Designing a minibinder against RuvC from Chlamydiia

The binder covered a surface of the crossover junction endodeoxyribonuclease RuvC from Chlamydiia where an exposed strand runs beside a helix. The strand offered backbone hydrogen bonds, while the helix and nearby loops presented hydrophobic, polar and charged side chains. All structures and binding outcomes here were predicted by computation, and experiments might show otherwise.

The target sequence was: MTKTLKIIGIDPGTNITGYGIASFDGFNFSAIDYGCIRPPSSLKLSDRYLIIYDSIAHLLEQHTVNALVVETQFASKANPQSGIKLGMARGAIIIAAKKRQIPVYEYSPTQVKLAAVGYGHASKHQVQAMIQSQFQLNQLPPPDAADALALTLCYMYSHKNKQAFSEL

The starting minibinder, 66 residues long, was: MKQLAPPIIIPDQISPQGNKYIAKITPYESDDGKELFEDIIEKFLMPDSDGNEVIFEIESMRRVDR

This is the structural model for those sequences.
Amino acid sequence: MTKTLKIIGIDPGTNITGYGIASFDGFNFSAIDYGCIRPPSSLKLSDRYLIIYDSIAHLLEQHTVNALVVETQFASKANPQSGIKLGMARGAIIIAAKKRQIPVYEYSPTQVKLAAVGYGHASKHQVQAMIQSQFQLNQLPPPDAADALALTLCYMYSHKNKQAFSEL
Amino acid sequence: MKQLAPPIIIPDQISPQGNKYIAKITPYESDDGKELFEDIIEKFLMPDSDGNEVIFEIESMRRVDR
Repeated sequence: MTKTLKIIGIDPGTNITGYGIASFDGFNFSAIDYGCIRPPSSLKLSDRYLIIYDSIAHLLEQHTVNALVVETQFASKANPQSGIKLGMARGAIIIAAKKRQIPVYEYSPTQVKLAAVGYGHASKHQVQAMIQSQFQLNQLPPPDAADALALTLCYMYSHKNKQAFSEL
Repeated sequence: MKQLAPPIIIPDQISPQGNKYIAKITPYESDDGKELFEDIIEKFLMPDSDGNEVIFEIESMRRVDR
């Protein structure tokens, strides 16, 4: 018997962090809550990371979730400073989940696109359109929220097939 | 989506981290009339590293069951 799962996906960013909360009952996906966290860009990075942490903690108080899902981070030789900043934002998100004893999972960008669109090289616009369709949203979701919702699909399909990727 | 009512302001909220915030909630109905949604803007007040008060926000689209 498949239980109803509620999963939060997070797309980290120091300027915009997307989130998506979805439920899965074994047959249907439903988007419960999705949106964006926007720390003021004029703030020091440390203040922005605190805002991200506080925002995730707030969302986790509003919703009882079974898991938090983030994208796998790879080192980028083209923009290594951006990768470091993203890793710190990602760290704040992971800590917020772990303080509430919520397990954290990760999926590669290719896996996320495959789950959302059906192939691994989808454009950002293709992901937005497919997430709108899959969750039957009345408006195109913001790109970062769409990416976050796509992560929930990744987890739900992996869970259904008993193919969980690395728990963090 | 169709807006069902003017926005409602909920004052004097406190986040899990102790930040004061307000929520602005605007209710919507799906085009087929079967689903209810809320556009929610939560504005939080916190001190920055220099002690200045700053505002950050979360903007959400949230499904509401009938």

In the starting model, binder residues E57, E59, M61 and R63 paired backbone to backbone with target R38, C36, Y34 and I32. Neighboring binder strands and loops lay against the helix. Each candidate was made from the running best, initially this design, and compared with it.

The first candidate, E42L, came out far behind in the prediction. Binder E42, on a strand, had rested against target H58 and hydrogen bonded to it. With leucine there, the binder could not be placed reliably. A leucine side chain cannot accept a hydrogen bond, which suggests that the histidine needed a polar partner at this position.

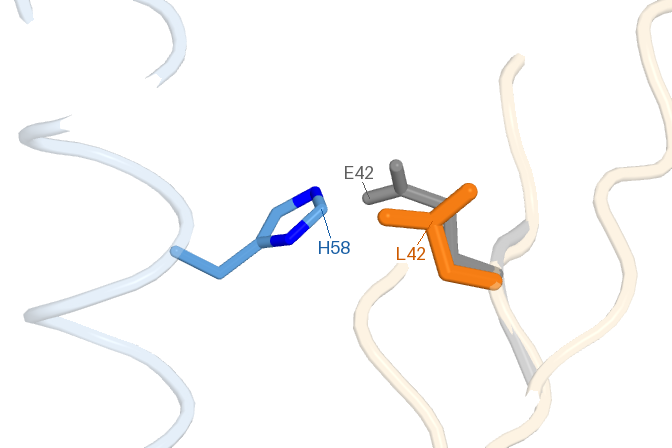
E42L beside target H58, with the old side chain in gray, the new one in orange and the target in blue. The close-ups each come from a single predicted structure, whose polar contacts are dashed; a bond that most other predictions lack is treated as absent in the text.

P16V was predicted to bind much more weakly. The binder's loop proline had touched H58 and E61 on the target helix, and no dependable complex emerged after its replacement. Proline restricts the backbone, so valine may have left this loop more dependent on the rest of the sequence for its position.

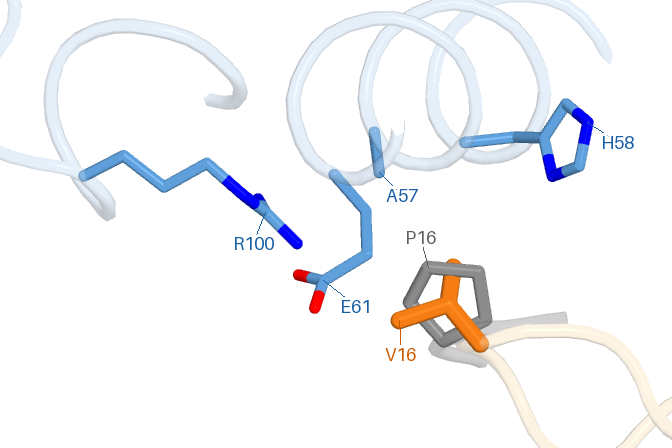
P16V with target A57, H58, E61 and R100.

The combination M1Y/F56T/S60Y fell far behind in the prediction. Binder M1 had lain against target N138 and Q139, F56 had covered target I51, and S60 had hydrogen bonded to target Y19. The new binding arrangement was uncertain. A bulky tyrosine may have fitted poorly in place of the small serine, but no single replacement could be blamed.

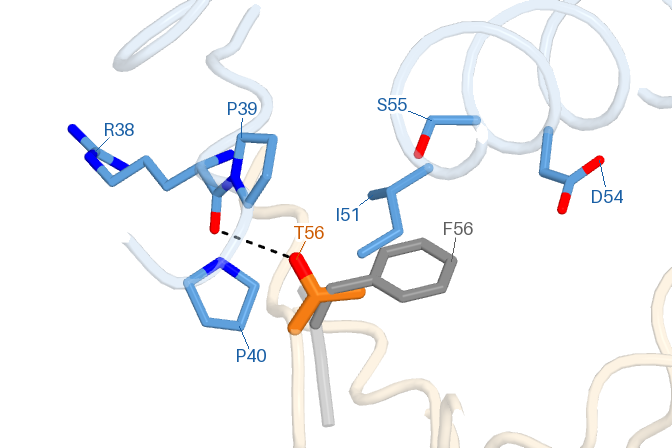
F56T with target R38, P39, P40, I51, D54 and S55.

With M1I/F37L/V54L, predicted binding was much worse. Binder M1 and, marginally, F37 had touched the target loop around N138, while V54 had met target L43. All three replacements preserved hydrophobic character, yet the binder found no convincing position. The earlier contacts did not explain so large a loss.

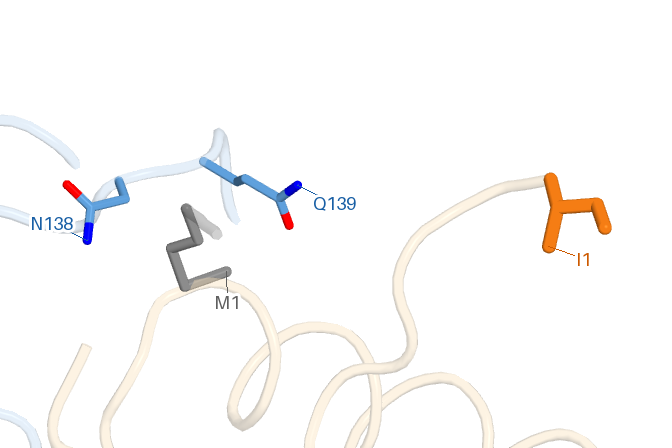
M1I laid onto the earlier design's pose, with target N138 and Q139.

M1Y/D31G/F56Y came out about level in the prediction and was not kept. Binder Y1 still met target N138 and Q139, and Y56 covered target I51 as phenylalanine had. Glycine at loop position 31 gave up only a glancing contact with N138. The largely preserved packing was consistent with the unchanged outcome.

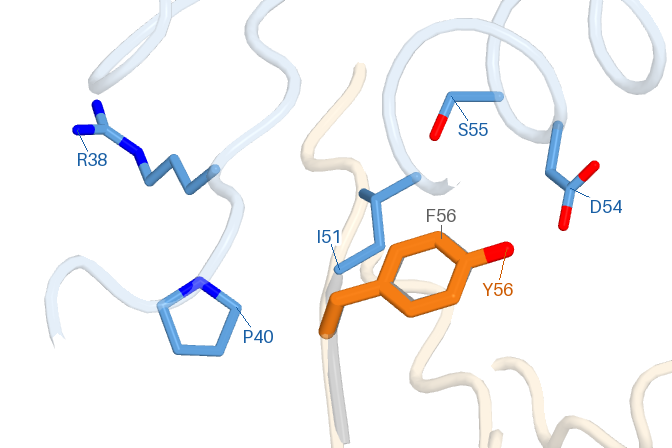
F56Y with target R38, P40, I51, D54 and S55.

The candidate F37I/I58V/R62I was predicted to bind far more weakly. On the binder's pairing strand, I58 had nestled against target I37 and S55, and R62 had formed a salt bridge with target D33. Binder F37 had only grazed target N138. No reliable complex was obtained. Shortening residue 58 or removing the charge at 62 could have been costly, though their effects were not separated.

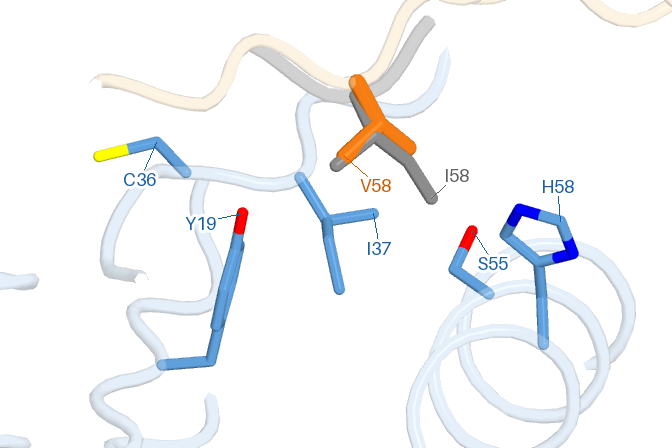
I58V with target Y19, C36, I37, S55 and H58.

S30L/V54M/F56R also finished far behind in the prediction. Binder S30 had made little contact, at target N138, whereas V54 and F56 had covered target L43 and I51. The candidate's placement was unresolved. Bringing a charged arginine to this hydrophobic patch was one plausible cause, although the other replacements may have contributed.

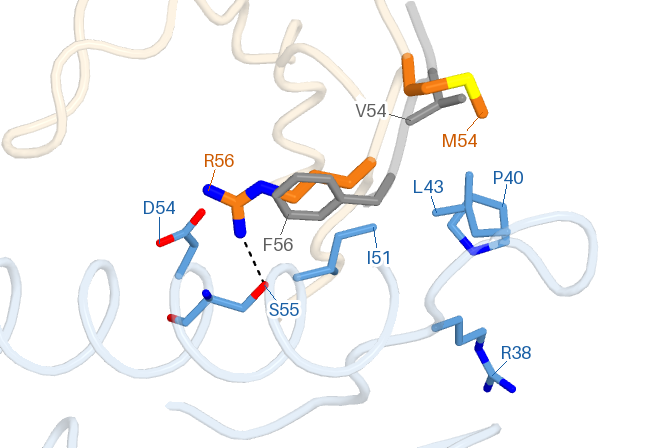
F56R and V54M with target R38, P40, L43, I51, D54 and S55.

For M46E/D48H/R62N, the prediction was much weaker binding. Binder M46 had contacted target L50 and I51, D48 had sat near the like charge of target D47, and R62 had paired with target D33. The new contacts could not be assigned. Any relief of repulsion at 48 may have been outweighed by placing a charge near hydrophobic residues and giving up the salt bridge.

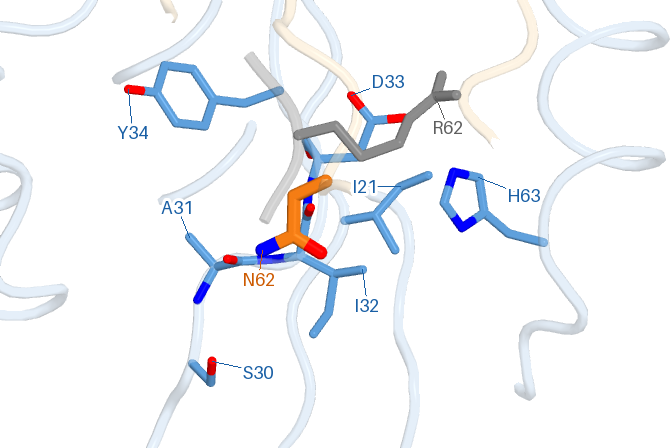
R62N laid onto the earlier design's pose, with target I21, S30, A31, I32, D33, Y34 and H63.

The single replacement Q17S was predicted to bind more tightly and became the running best. Glutamine in this binder loop had leaned on target D54 and A57. Serine stayed against D54 and added a hydrogen bond to it, probably because its short side chain held a hydroxyl at a suitable distance from the carboxylate. Elsewhere, binder I58 gained contact with target H58, and binder E59 formed a salt bridge with target R38.

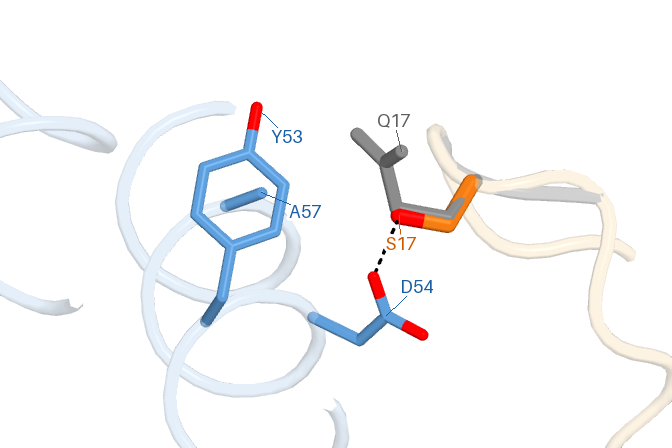
Q17S with target Y53, D54 and A57.

Built on that design, P16V/F56Y/R63K came out far behind in the prediction. Binder V16 lost proline's contacts with the helix, S17 let go of target D54, and M1 left target Q139, although Y56 still covered target I51. Binder K63 kept the backbone pairing with target I32 but traded arginine's hydrogen bonds to the backbone of target A31 and F135 for a bond to target S30 and packing against I32. Binder I58 gained contact with target Y19. Release of the loop from the helix seemed a likely source of the loss.

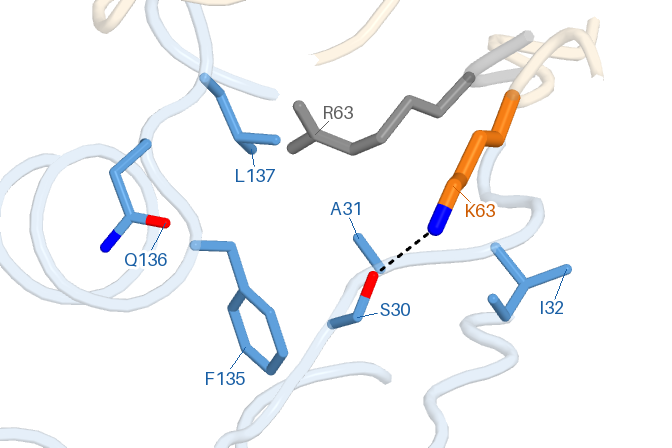
R63K with target S30, A31, I32, F135, Q136 and L137.

P16R was predicted to bind much worse. Arginine could in principle have paired with target E61, which proline had touched along with H58, but the model yielded no trustworthy complex. A long, flexible side chain apparently suited this binder loop poorly despite the complementary charge.

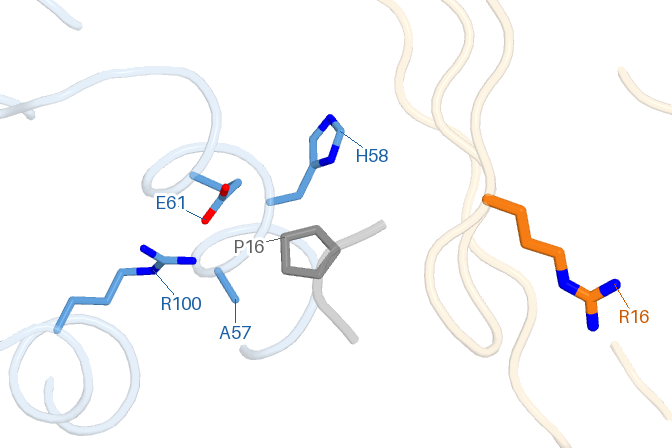
P16R laid onto the earlier design's pose, with target A57, H58, E61 and R100.

The prediction put P16V/M46F/R63K far behind. Binder F46 reached target L43 and D47 as well as L50 and I51, K63 again engaged target S30 and I32, and binder D31 and D32 gained contacts with target Q136. However, V16 had no lasting hold on the helix, S17 lost target D54, and M1 lost target Q139. Added packing elsewhere seemingly could not make up for a detached loop.

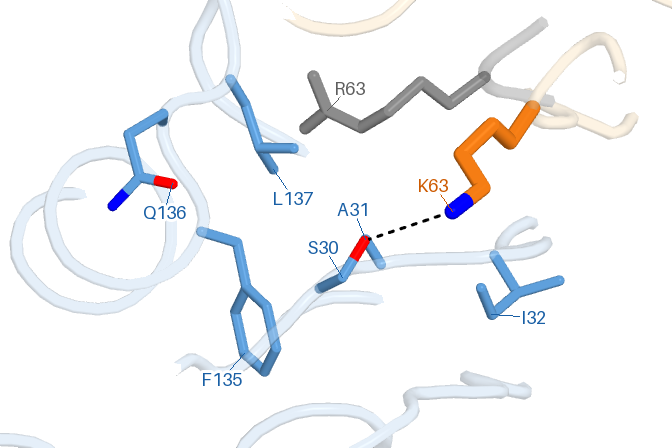
R63K near target S30, A31, I32, F135, Q136 and L137.

D48N/S60H/R63Y was predicted to bind far more weakly. Binder D48 had faced the negative charge of target D47, S60 had bonded to target Y19, and R63 had bonded to the backbone of target A31, I32 and F135. Where the altered binder sat was unclear. Two new rings on the pairing strand may have crowded the interface, masking any benefit from removing the charge.

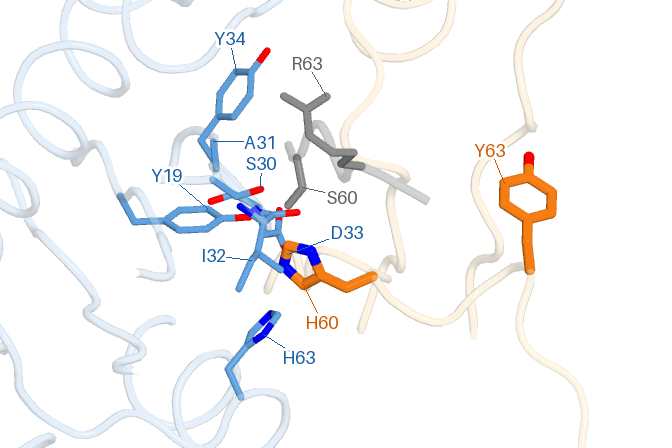
R63Y and S60H laid onto the earlier design's pose, with target Y19, S30, A31, I32, D33, Y34 and H63.

M46N/F56A/E59W was predicted to bind about as well as the running best, which stayed in place. Binder N46 only brushed target I51 and D54, giving up methionine's packing, while A56 still touched I51. Binder W59 lost the salt bridge to target R38 but kept its backbone pairing and spread over target Y34, G35, C36 and P142. Binder R62 gained a hydrogen bond to target Q62, and M1 lost target Q139. The broad tryptophan ring may have offset the losses.

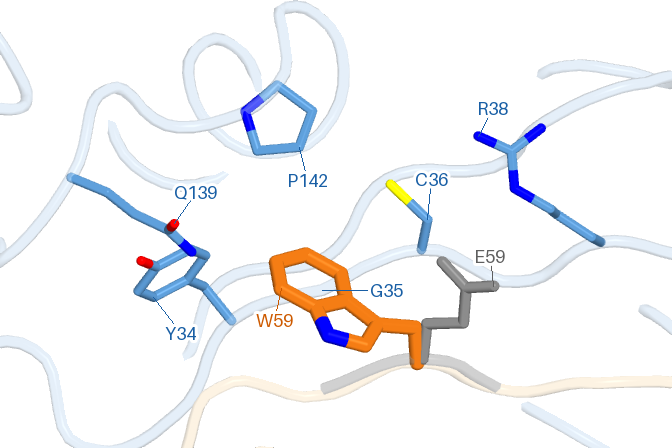
E59W with target Y34, G35, C36, R38, Q139 and P142.

P16V/F37I/F56Y came out ahead in the prediction and became the running best. This time binder V16 stayed on the helix, meeting target A57 and E61 where proline had met H58 and E61. Binder Y56 still covered target I51. Binder I37 made less contact with target N138 than phenylalanine had, while binder D31 came to rest against N138. Each replacement had appeared in a candidate that fell far behind, so the gain seemed to depend on their context and could not be credited to any one.

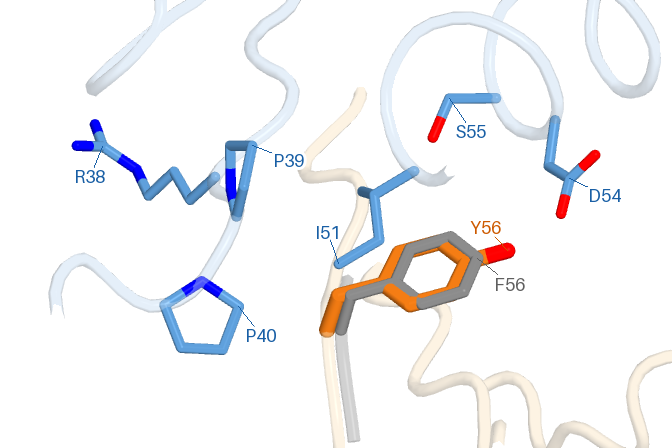
F56Y near target R38, P39, P40, I51, D54 and S55.

Made from that design, K20P/D39A/R63K was predicted to bind better and was kept. Binder strand positions 20 and 39 had no persistent contact with the target before or after. Binder K63 gave up arginine's hydrogen bonds to the backbone of target A31, F135 and Q136, retained those to target S30 and I32, and added packing against I32. These contacts did not clearly explain the gain, which may have come partly from changes within the binder itself.

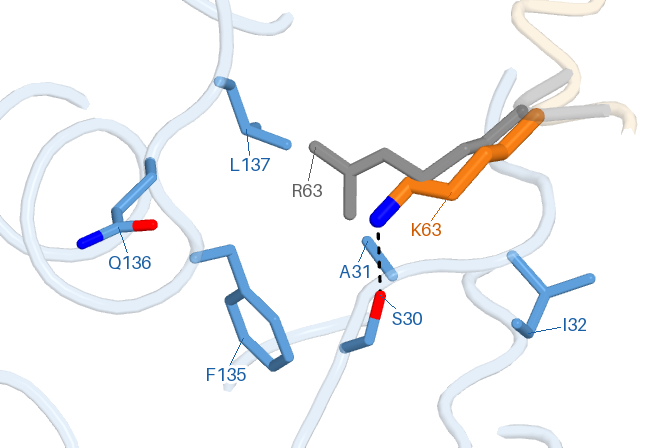
R63K alongside target S30, A31, I32, F135, Q136 and L137.

The best design overall carried P16V/Q17S/K20P/F37I/D39A/F56Y/R63K. It was predicted to bind far better than the start, and its interface was modelled with confidence.

The final sequence was: MKQLAPPIIIPDQISVSGNPYIAKITPYESDDGKELIEAIIEKFLMPDSDGNEVIYEIESMRKVDR

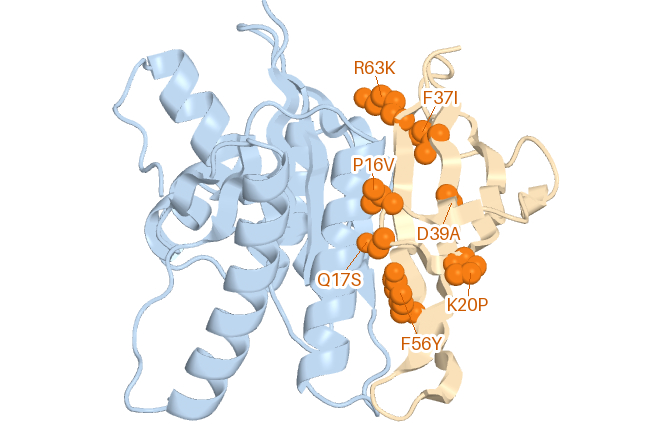
The final complex, with the target in pale blue, the binder in pale orange and the side chains that differ from the start as orange spheres.

Along the target strand, the predictions favored backbone pairing through binder positions 57, 59, 61 and 63. They favored keeping isoleucine at 58 against target I37, a small hydroxyl at 60 for target Y19, and a positive charge at 62 for target D33, with lysine or arginine at 63. Over target L43 and I51, the best design used hydrophobic or aromatic side chains at 46, 54 and 56.

Against the helix, the predictions favored glutamate at binder 42, supported by aromatic rings at 21 and 44, around target H58. Serine at 17, the only replacement shown to help alone, joined binder N19 in bonding to target D54. Position 16 suited a compact side chain, though valine was favored only when the loop stayed attached. The predictions argued against leucine at 42 and arginine at 16. Less certainly, because these came in combinations, they argued against rings at 60 or 63, charges at 46 or 56, and loss of the arginine at 62.